The target is a META domain-containing protein from Alphaproteobacteria. Its binding site combines an exposed strand, a methionine-rich stretch running into a loop, and a neighboring helix.

Target sequence: MQEGEWKVVSLGGQNVVTGSPATLLFSEDGQVSGNASCNRLVASYTVRGSEISITPGGTTMMMCPPELMEQEQKMMGLLQAVDTYRIDESGALVLGREAGKQIIARR

The starting design is a 66-residue minibinder: DFFRQARRVLEEFVEEASDEPVEEAVERAERRLRRLAEENGFVIEELEFHQNEDGRFEFEFTLRRQ

Backbone model:
């Protein structure tokens, strides 16, 4: 999970918009950062086994086109709600248990 | 949640900044953001306002959980 930048490909069972800038980077110091689709985010995270908890720490607030703003809102809501992570057989990062409430990212 | 509601504050700010001095709109938006954070269990630290080189307005801040 901590090796390299993850490109978000799916949010809540829907593909990200074409050209999406959404990314996540998990650092060893317990910080996750990235592009939340429009705005930059910084958050803290903790991991215990397959359990993960993400707590917001910092952000920018600026306006982007509506499709990116809608995607960002979904992404931020999901980030706060996910409670598990795994790397699947294809090498994708899967955050969350329920298929309709997951974040899927690739590197 | 905080981020969904904060988007509404930013939308209101953009409209208000078109009708009044931007400094007054910024002060109002900052008060709204601080109240919203508190309602969601956070304290905003280091709140800054910028107008980017491309002309977009940007608020930048950190959150600490209460």
């Amino acid at each position: 999970m901590q090796e390299g930048e993850w490109k978000v490909v799916s949010l809540g069972g829907q593909n990200v918009v074409t050209g999406s800038p959404a990314t996540l980077l998990f650092s060893e110091d317990g910080q996750v950062s990235g592009n939340a689709s429009c705005n930059r985010l910084v958050a803290s995270y903790t991991v215990r086994g397959s359990e993960i908890s993400i707590t917001p720490g910092g952000t920018t607030m600026m306006m982007c086109p509506p499709e990116l703003m809608e995607q960002e809102q979904k992404m931020m809501g999901l980030l706060q709600a996910v409670d598990t992570y795994r790397i699947d057989e294809s090498g994708a990062l899967v955050l969350g248990r329920e298929a309709g409430k997951q974040i899927i990212a690739r590197r | 949640d905080f981020f969904r509601q904060a988007r509404r504050v930013l939308e209101e700010f953009v409209e208000e900044a078109s009708d009044e001095p931007v400094e007054e709109a910024v002060e109002r938006a900052e008060r709204r953001l601080r109240r919203l954070a508190e309602e969601n269990g956070f304290v905003i630290e280091e709140l800054e306002f910028h107008q980017n080189e491309d002309g977009r307005f940007e608020f930048e801040f950190t959150l600490r959980r209460q």

The binder's second strand pairs with the target's strand along Gly57 to Met61, while its first helix faces the target's methionines and helix. All structures and outcomes here come from computation, and none reflects a measured affinity. Each step is compared with the working design, the best one so far.

## Step 1: Positions 10, 52 and 57

Q: What does Leu10→Phe/Asn52→Phe/Phe57→Leu do to the starting design?

A: The combination is predicted to be tolerated, with no real gain, so the working design stays. On the binder's first helix, Phe10 covers target Met61, Met62 and Met63 just as leucine did. On its strands, position 52 loses a faint contact with target Met62, and position 57 remains peripheral. Binder Arg56 also lets go of target Met62 and Met63. Gains and losses could be cancelling.

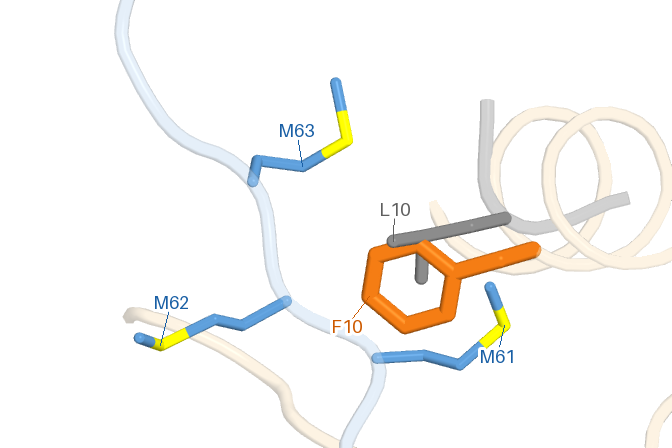
Leu10→Phe beside target Met61, Met62 and Met63, with the old side chain in gray, the new one in orange and target residues in blue. These views use one predicted model apiece and draw its polar contacts as dashes; the text follows the consensus of the predictions, so the two can differ.

## Step 2: Position 3

Q: How does Phe3→Val fare in the first helix?

A: It gives a poorer predicted binder and is dropped. Phenylalanine lay against target Pro56, Thr59, Met76 and Gln80, bridging strand and helix. The variant cannot be placed reliably on the target, but valine is probably too short to span that gap.

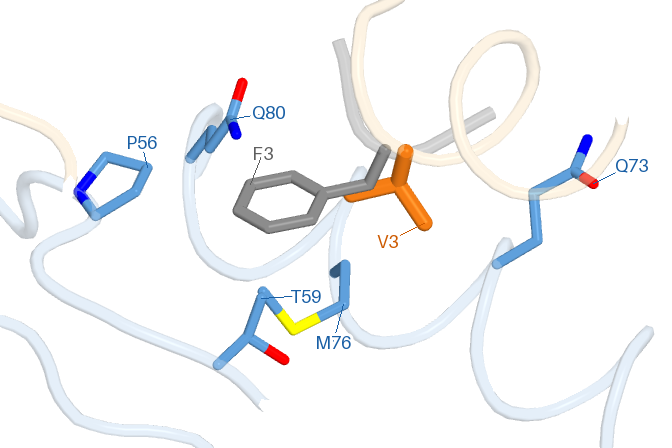
Phe3→Val with target Pro56, Thr59, Gln73, Met76 and Gln80.

## Step 3: Positions 60, 61 and 63

Q: What follows from Glu60→Asp/Phe61→Arg/Leu63→Ala in the pairing strand?

A: The calculation disfavors the set, and it is discarded. Binder Glu60 had a salt bridge to target Arg40, Phe61 rested on target Thr59 and Met61, and the backbones of Phe61 and Leu63 bonded to the target strand. No dependable complex emerges. A charged arginine beside a methionine may be costly, though any of the replacements could be responsible.

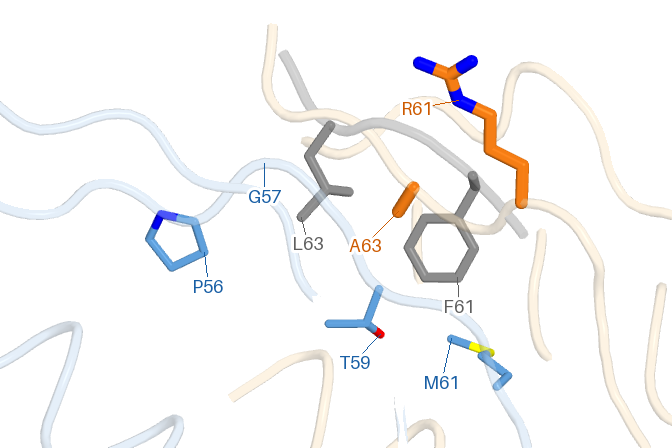
Phe61→Arg and Leu63→Ala with target Pro56, Gly57, Thr59 and Met61.

## Step 4: Position 6

Q: What is the effect of Ala6→Val?

A: This replacement is predicted to be damaging and is not kept. Alanine sat against target Met61 from the first helix, and the variant's placement is uncertain. Branched valine may crowd that methionine, and it also suits a helix less well than alanine.

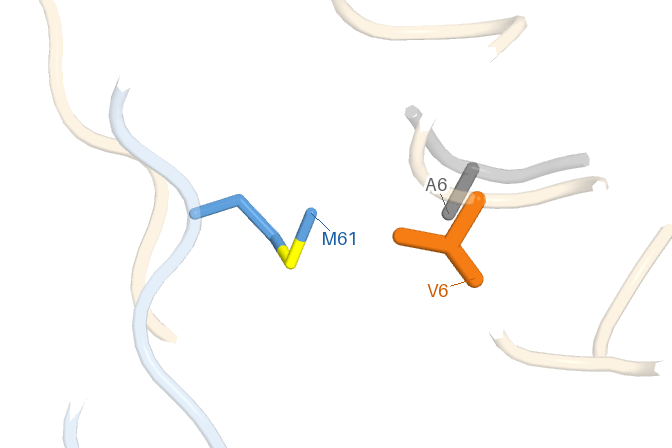
Ala6→Val next to target Met61.

## Step 5: Position 60

Q: How does the design respond to Glu60→Thr alone?

A: It becomes a poorer predicted binder, so glutamate stays. That side chain reached target Arg40 and lay along target Thr60. Short, neutral threonine cannot form the salt bridge, which may matter in this version of the interface, although the model offers no trustworthy arrangement to check.

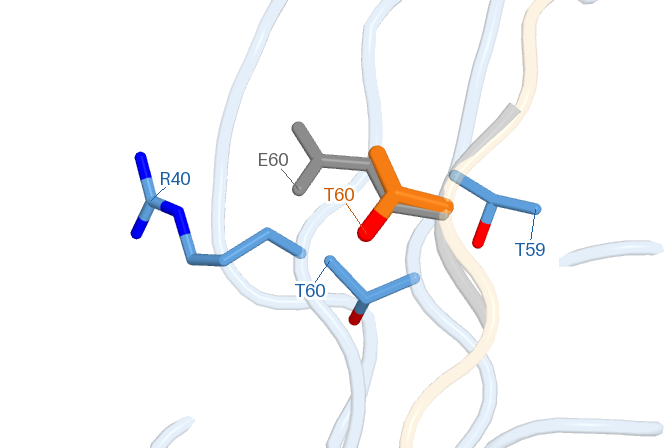
Glu60→Thr with target Arg40, Thr59 and Thr60.

## Step 6: Positions 7, 10 and 59

Q: What happens with Arg7→Asn/Leu10→Ile/Phe59→Ile?

A: The trio is disfavored by the calculation and set aside. Binder Arg7 lay against target Met69 and hydrogen-bonded to its backbone, Leu10 covered target Met61 to Met63, and Phe59 paired with the backbone of target Met61. The variant has no reliable binding geometry. Lost reach at position 7 or altered shape at the others could each explain the result.

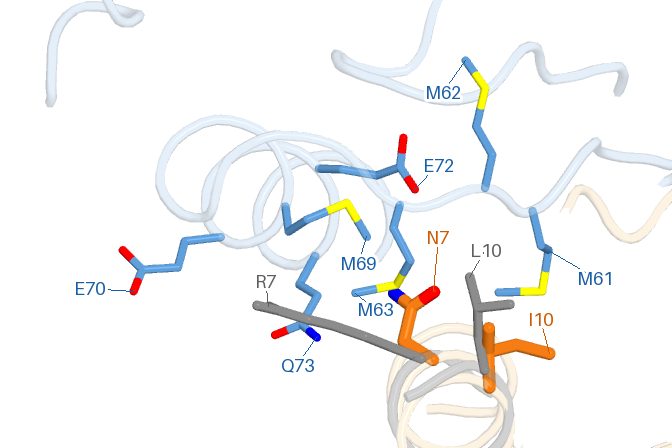
Arg7→Asn and Leu10→Ile with target Met61 to Met63, Met69, Glu70, Glu72 and Gln73.

## Step 7: Position 61

Q: What does Phe61→Ile bring to the pairing strand?

A: The result is a far better predicted binder, which becomes the working design. Isoleucine keeps the backbone hydrogen bond to target Thr59 and the side-chain contacts with target Thr59 and Met61, while binder Glu60 slips off target Thr60. These contacts do not explain the gain. Isoleucine favors strands and is more compact than phenylalanine, so it may let the paired strands settle more comfortably.

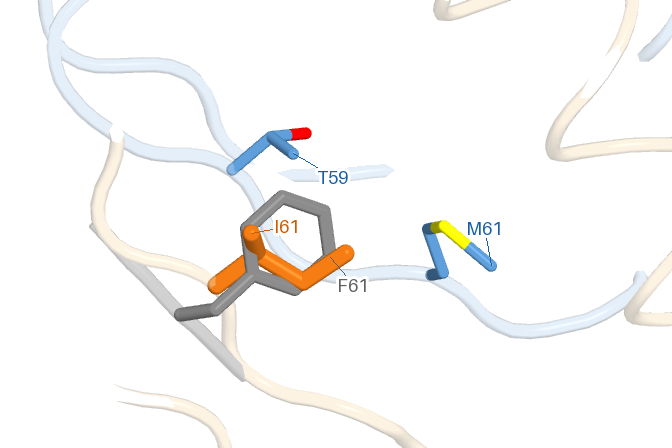
Phe61→Ile against target Thr59 and Met61.

## Step 8: Positions 3, 10 and 63

Q: How is Phe3→Trp/Leu10→Phe/Leu63→Trp judged?

A: Together they are predicted to be advantageous, and all are carried forward. Binder Trp3 keeps target Thr59 and Met76, trading Pro56 and Gln80 for Glu72 and Gln73. Phe10 covers the same methionines as leucine. Trp63 retains the backbone bond to target Gly57, adds a hydrogen bond to the Pro56 backbone, and lies along Pro56 to Thr59, where glycines leave room for a flat ring.

Elsewhere, binder Phe59 and Thr62 gain contact with target Met61 and Gly58, respectively. Binder Ala6 and Leu33 leave Met61, and Arg7 loses a hydrogen bond to target Gln73. Broader aromatic coverage plausibly helps, but no single replacement can take the credit.

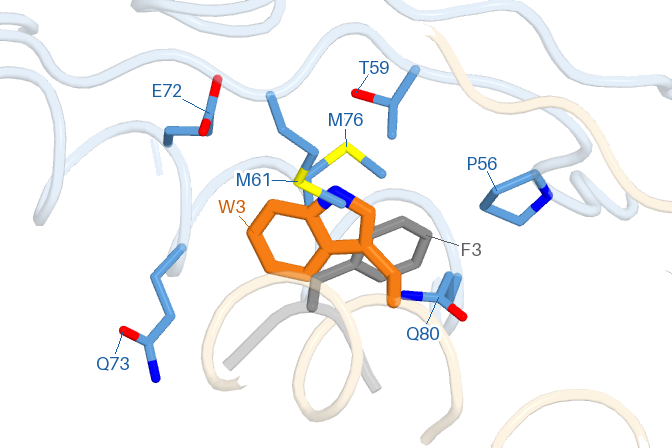
Phe3→Trp with target Pro56, Thr59, Met61, Glu72, Gln73, Met76 and Gln80.

## Step 9: Position 10

Q: Where does Phe10→Met leave the design?

A: It is predicted to be severely damaging, and phenylalanine is retained. Methionine still meets target Met61 and Met63 but misses Met62. The interface also shifts: binder Phe2, Arg4 and Ala6 gain contacts, while Asp1, Trp3 and Phe59 lose theirs with target Gln80, Glu72 and Met61, respectively. Both leucine and phenylalanine reached across this methionine patch, suggesting that a slim, flexible chain covers it less well.

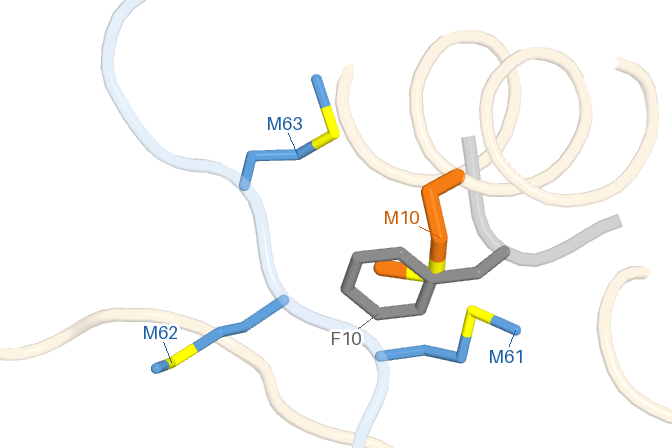
Phe10→Met beside target Met61, Met62 and Met63.

## Step 10: Position 57

Q: What comes of Phe57→Leu by itself?

A: The calculation strongly favors it, and it joins the working design. This strand residue only grazed target Met61 and Met62, and leucine brushes just Met61. Binder Ile61 also loses its side-chain contact with target Thr59. The contacts leave the gain unexplained, though a better fit within the binder is possible. The same replacement was part of the neutral combination in step 1, so its value may depend on its surroundings.

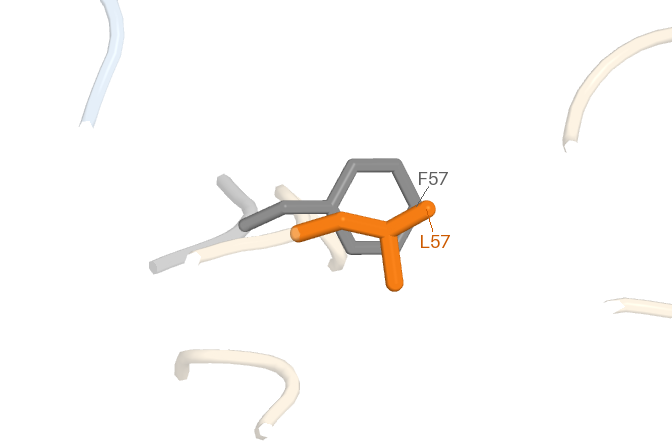
Phe57→Leu, with no target residue near enough to be drawn.

## Step 11: Position 60

Q: What difference does Glu60→Ser make?

A: It is predicted to be tolerated without improvement, so the working design keeps glutamate. Serine touches target Thr60 as glutamate does. By now Glu60 shows no salt bridge to target Arg40, which may be why removing its charge is harmless here although threonine was disfavored in step 5.

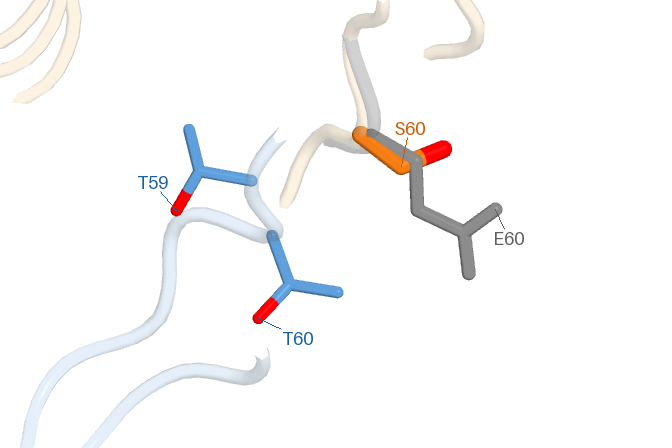
Glu60→Ser near target Thr59 and Thr60.

## Step 12: Position 60

Q: And what about Glu60→Ile?

A: The variant is about as good a predicted binder and is not adopted. Isoleucine only skims target Thr59 and Thr60, where glutamate rested on Thr60. With charged, small polar and hydrophobic residues performing alike, this side chain appears to contribute little in the working design.

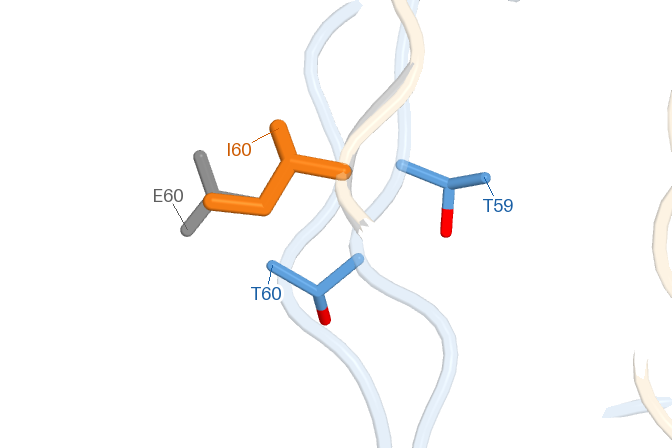
Glu60→Ile near target Thr59 and Thr60.

## Step 13: Position 59

Q: How does Phe59→Met play out in the pairing strand?

A: The calculation is indifferent, and phenylalanine stays. Methionine preserves both the backbone hydrogen bond and the side-chain contact with target Met61. Binder Trp3 loses touch with that residue, and Glu60 with target Thr60, at no evident cost. An aromatic ring seems unnecessary at position 59.

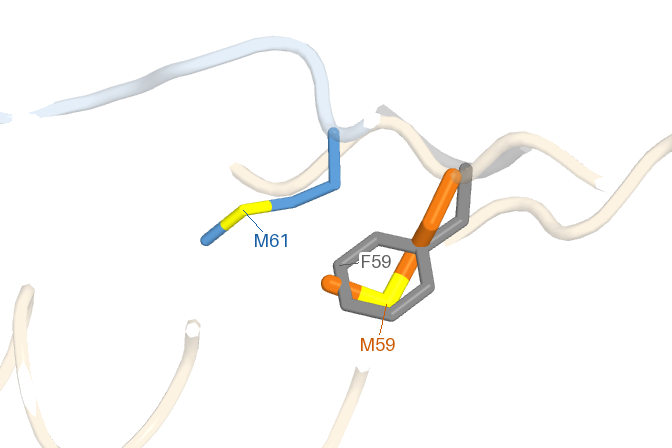
Phe59→Met against target Met61.

## Step 14: Position 58

Q: What does Glu58→Tyr change?

A: It is predicted to be neutral, leaving the working design as it is. Both side chains lie against target Met62 from the pairing strand. Aromatic rings often pair well with methionine, but this contact may be too exposed for a ring to add much.

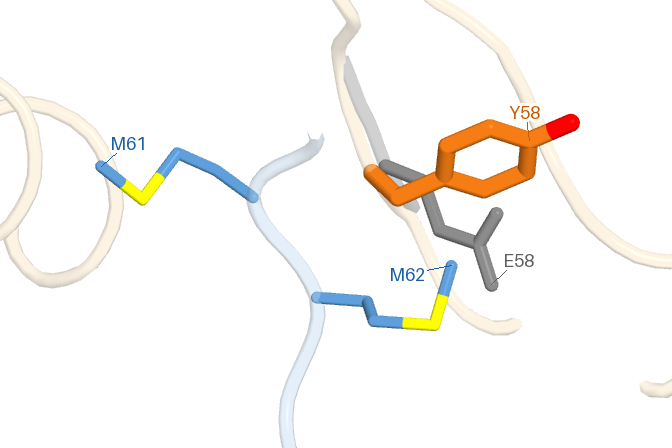
Glu58→Tyr with target Met61 and Met62.

## Step 15: Position 7

Q: What is the verdict on Arg7→Asn alone?

A: It makes a much poorer predicted binder and is rejected. In the working design, arginine stretches from the first helix along target Met61 and Met69 and hydrogen-bonds to the backbone of Met62. The variant's position on the target is unresolved. Asparagine probably lacks the length to supply both nonpolar contact and that hydrogen bond, which could also have contributed in step 6.

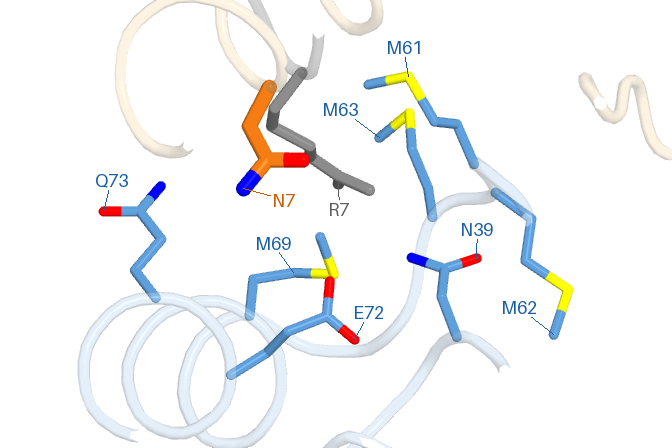
Arg7→Asn with target Asn39, Met61 to Met63, Met69, Glu72 and Gln73.

## Step 16: Positions 4, 6 and 10

Q: What results from Arg4→Gln/Ala6→Thr/Phe10→Asp in the first helix?

A: The set is strongly disfavored by the calculation and is not kept. Binder Arg4 bonded to the backbone of target Gln73, Ala6 lightly touched target Met61, and Phe10 covered target Met61 to Met63. No convincing complex is predicted. A charged aspartate against methionines is a likely cause, but threonine is branched like the valine of step 4, and the loss of Arg4 may also count.

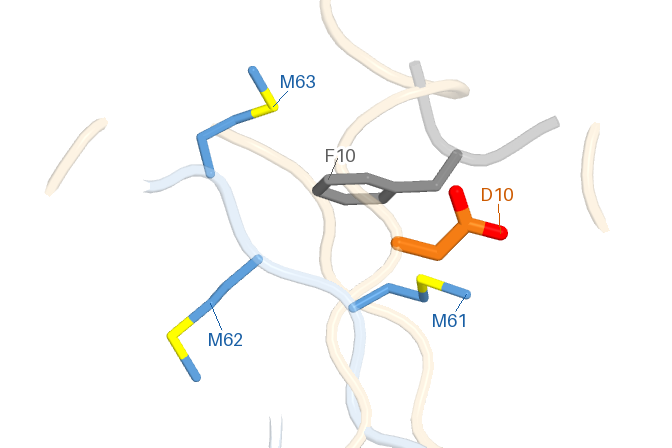
Phe10→Asp, laid onto the earlier design's pose, with target Met61, Met62 and Met63.

## What this target wants

The best design overall comes from step 10 and carries Phe3→Trp/Leu10→Phe/Phe57→Leu/Phe61→Ile/Leu63→Trp. It is a far better predicted binder than the start, with a confidently modelled interface.

Final sequence: DFWRQARRVFEEFVEEASDEPVEEAVERAERRLRRLAEENGFVIEELEFHQNEDGRLEFEITWRRQ

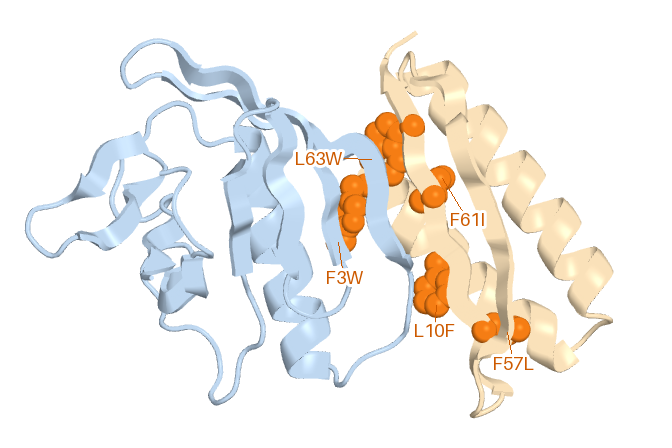
The whole final complex, with the target in pale blue, the binder in pale orange and side chains that differ from the start as orange spheres.

The predictions favor a binder strand whose positions 59, 61 and 63 pair with the backbone of target Met61, Thr59 and Gly57. Position 59 accepts phenylalanine or methionine, and position 61 strongly prefers isoleucine to phenylalanine. Tryptophan at 63 covers the target's proline and glycines, though it was favored only as part of a combination. Leucine is preferred at 57, despite its minimal contact with the target.

On the binder's helix, the predictions favor a large aromatic residue at 3 to bridge the target's strand and helix, small alanine at 6, long arginine at 7, and phenylalanine or perhaps leucine at 10 over the target's methionines. Arg4 adds a hydrogen bond, but its value was never isolated.

They argue against shortening positions 3 or 7, valine at 6, methionine at 10, and probably charged residues at 10 or 61. Positions 58 and 60 offer the most freedom in the final design, though glutamate at 60 appears worth keeping wherever it reaches target Arg40.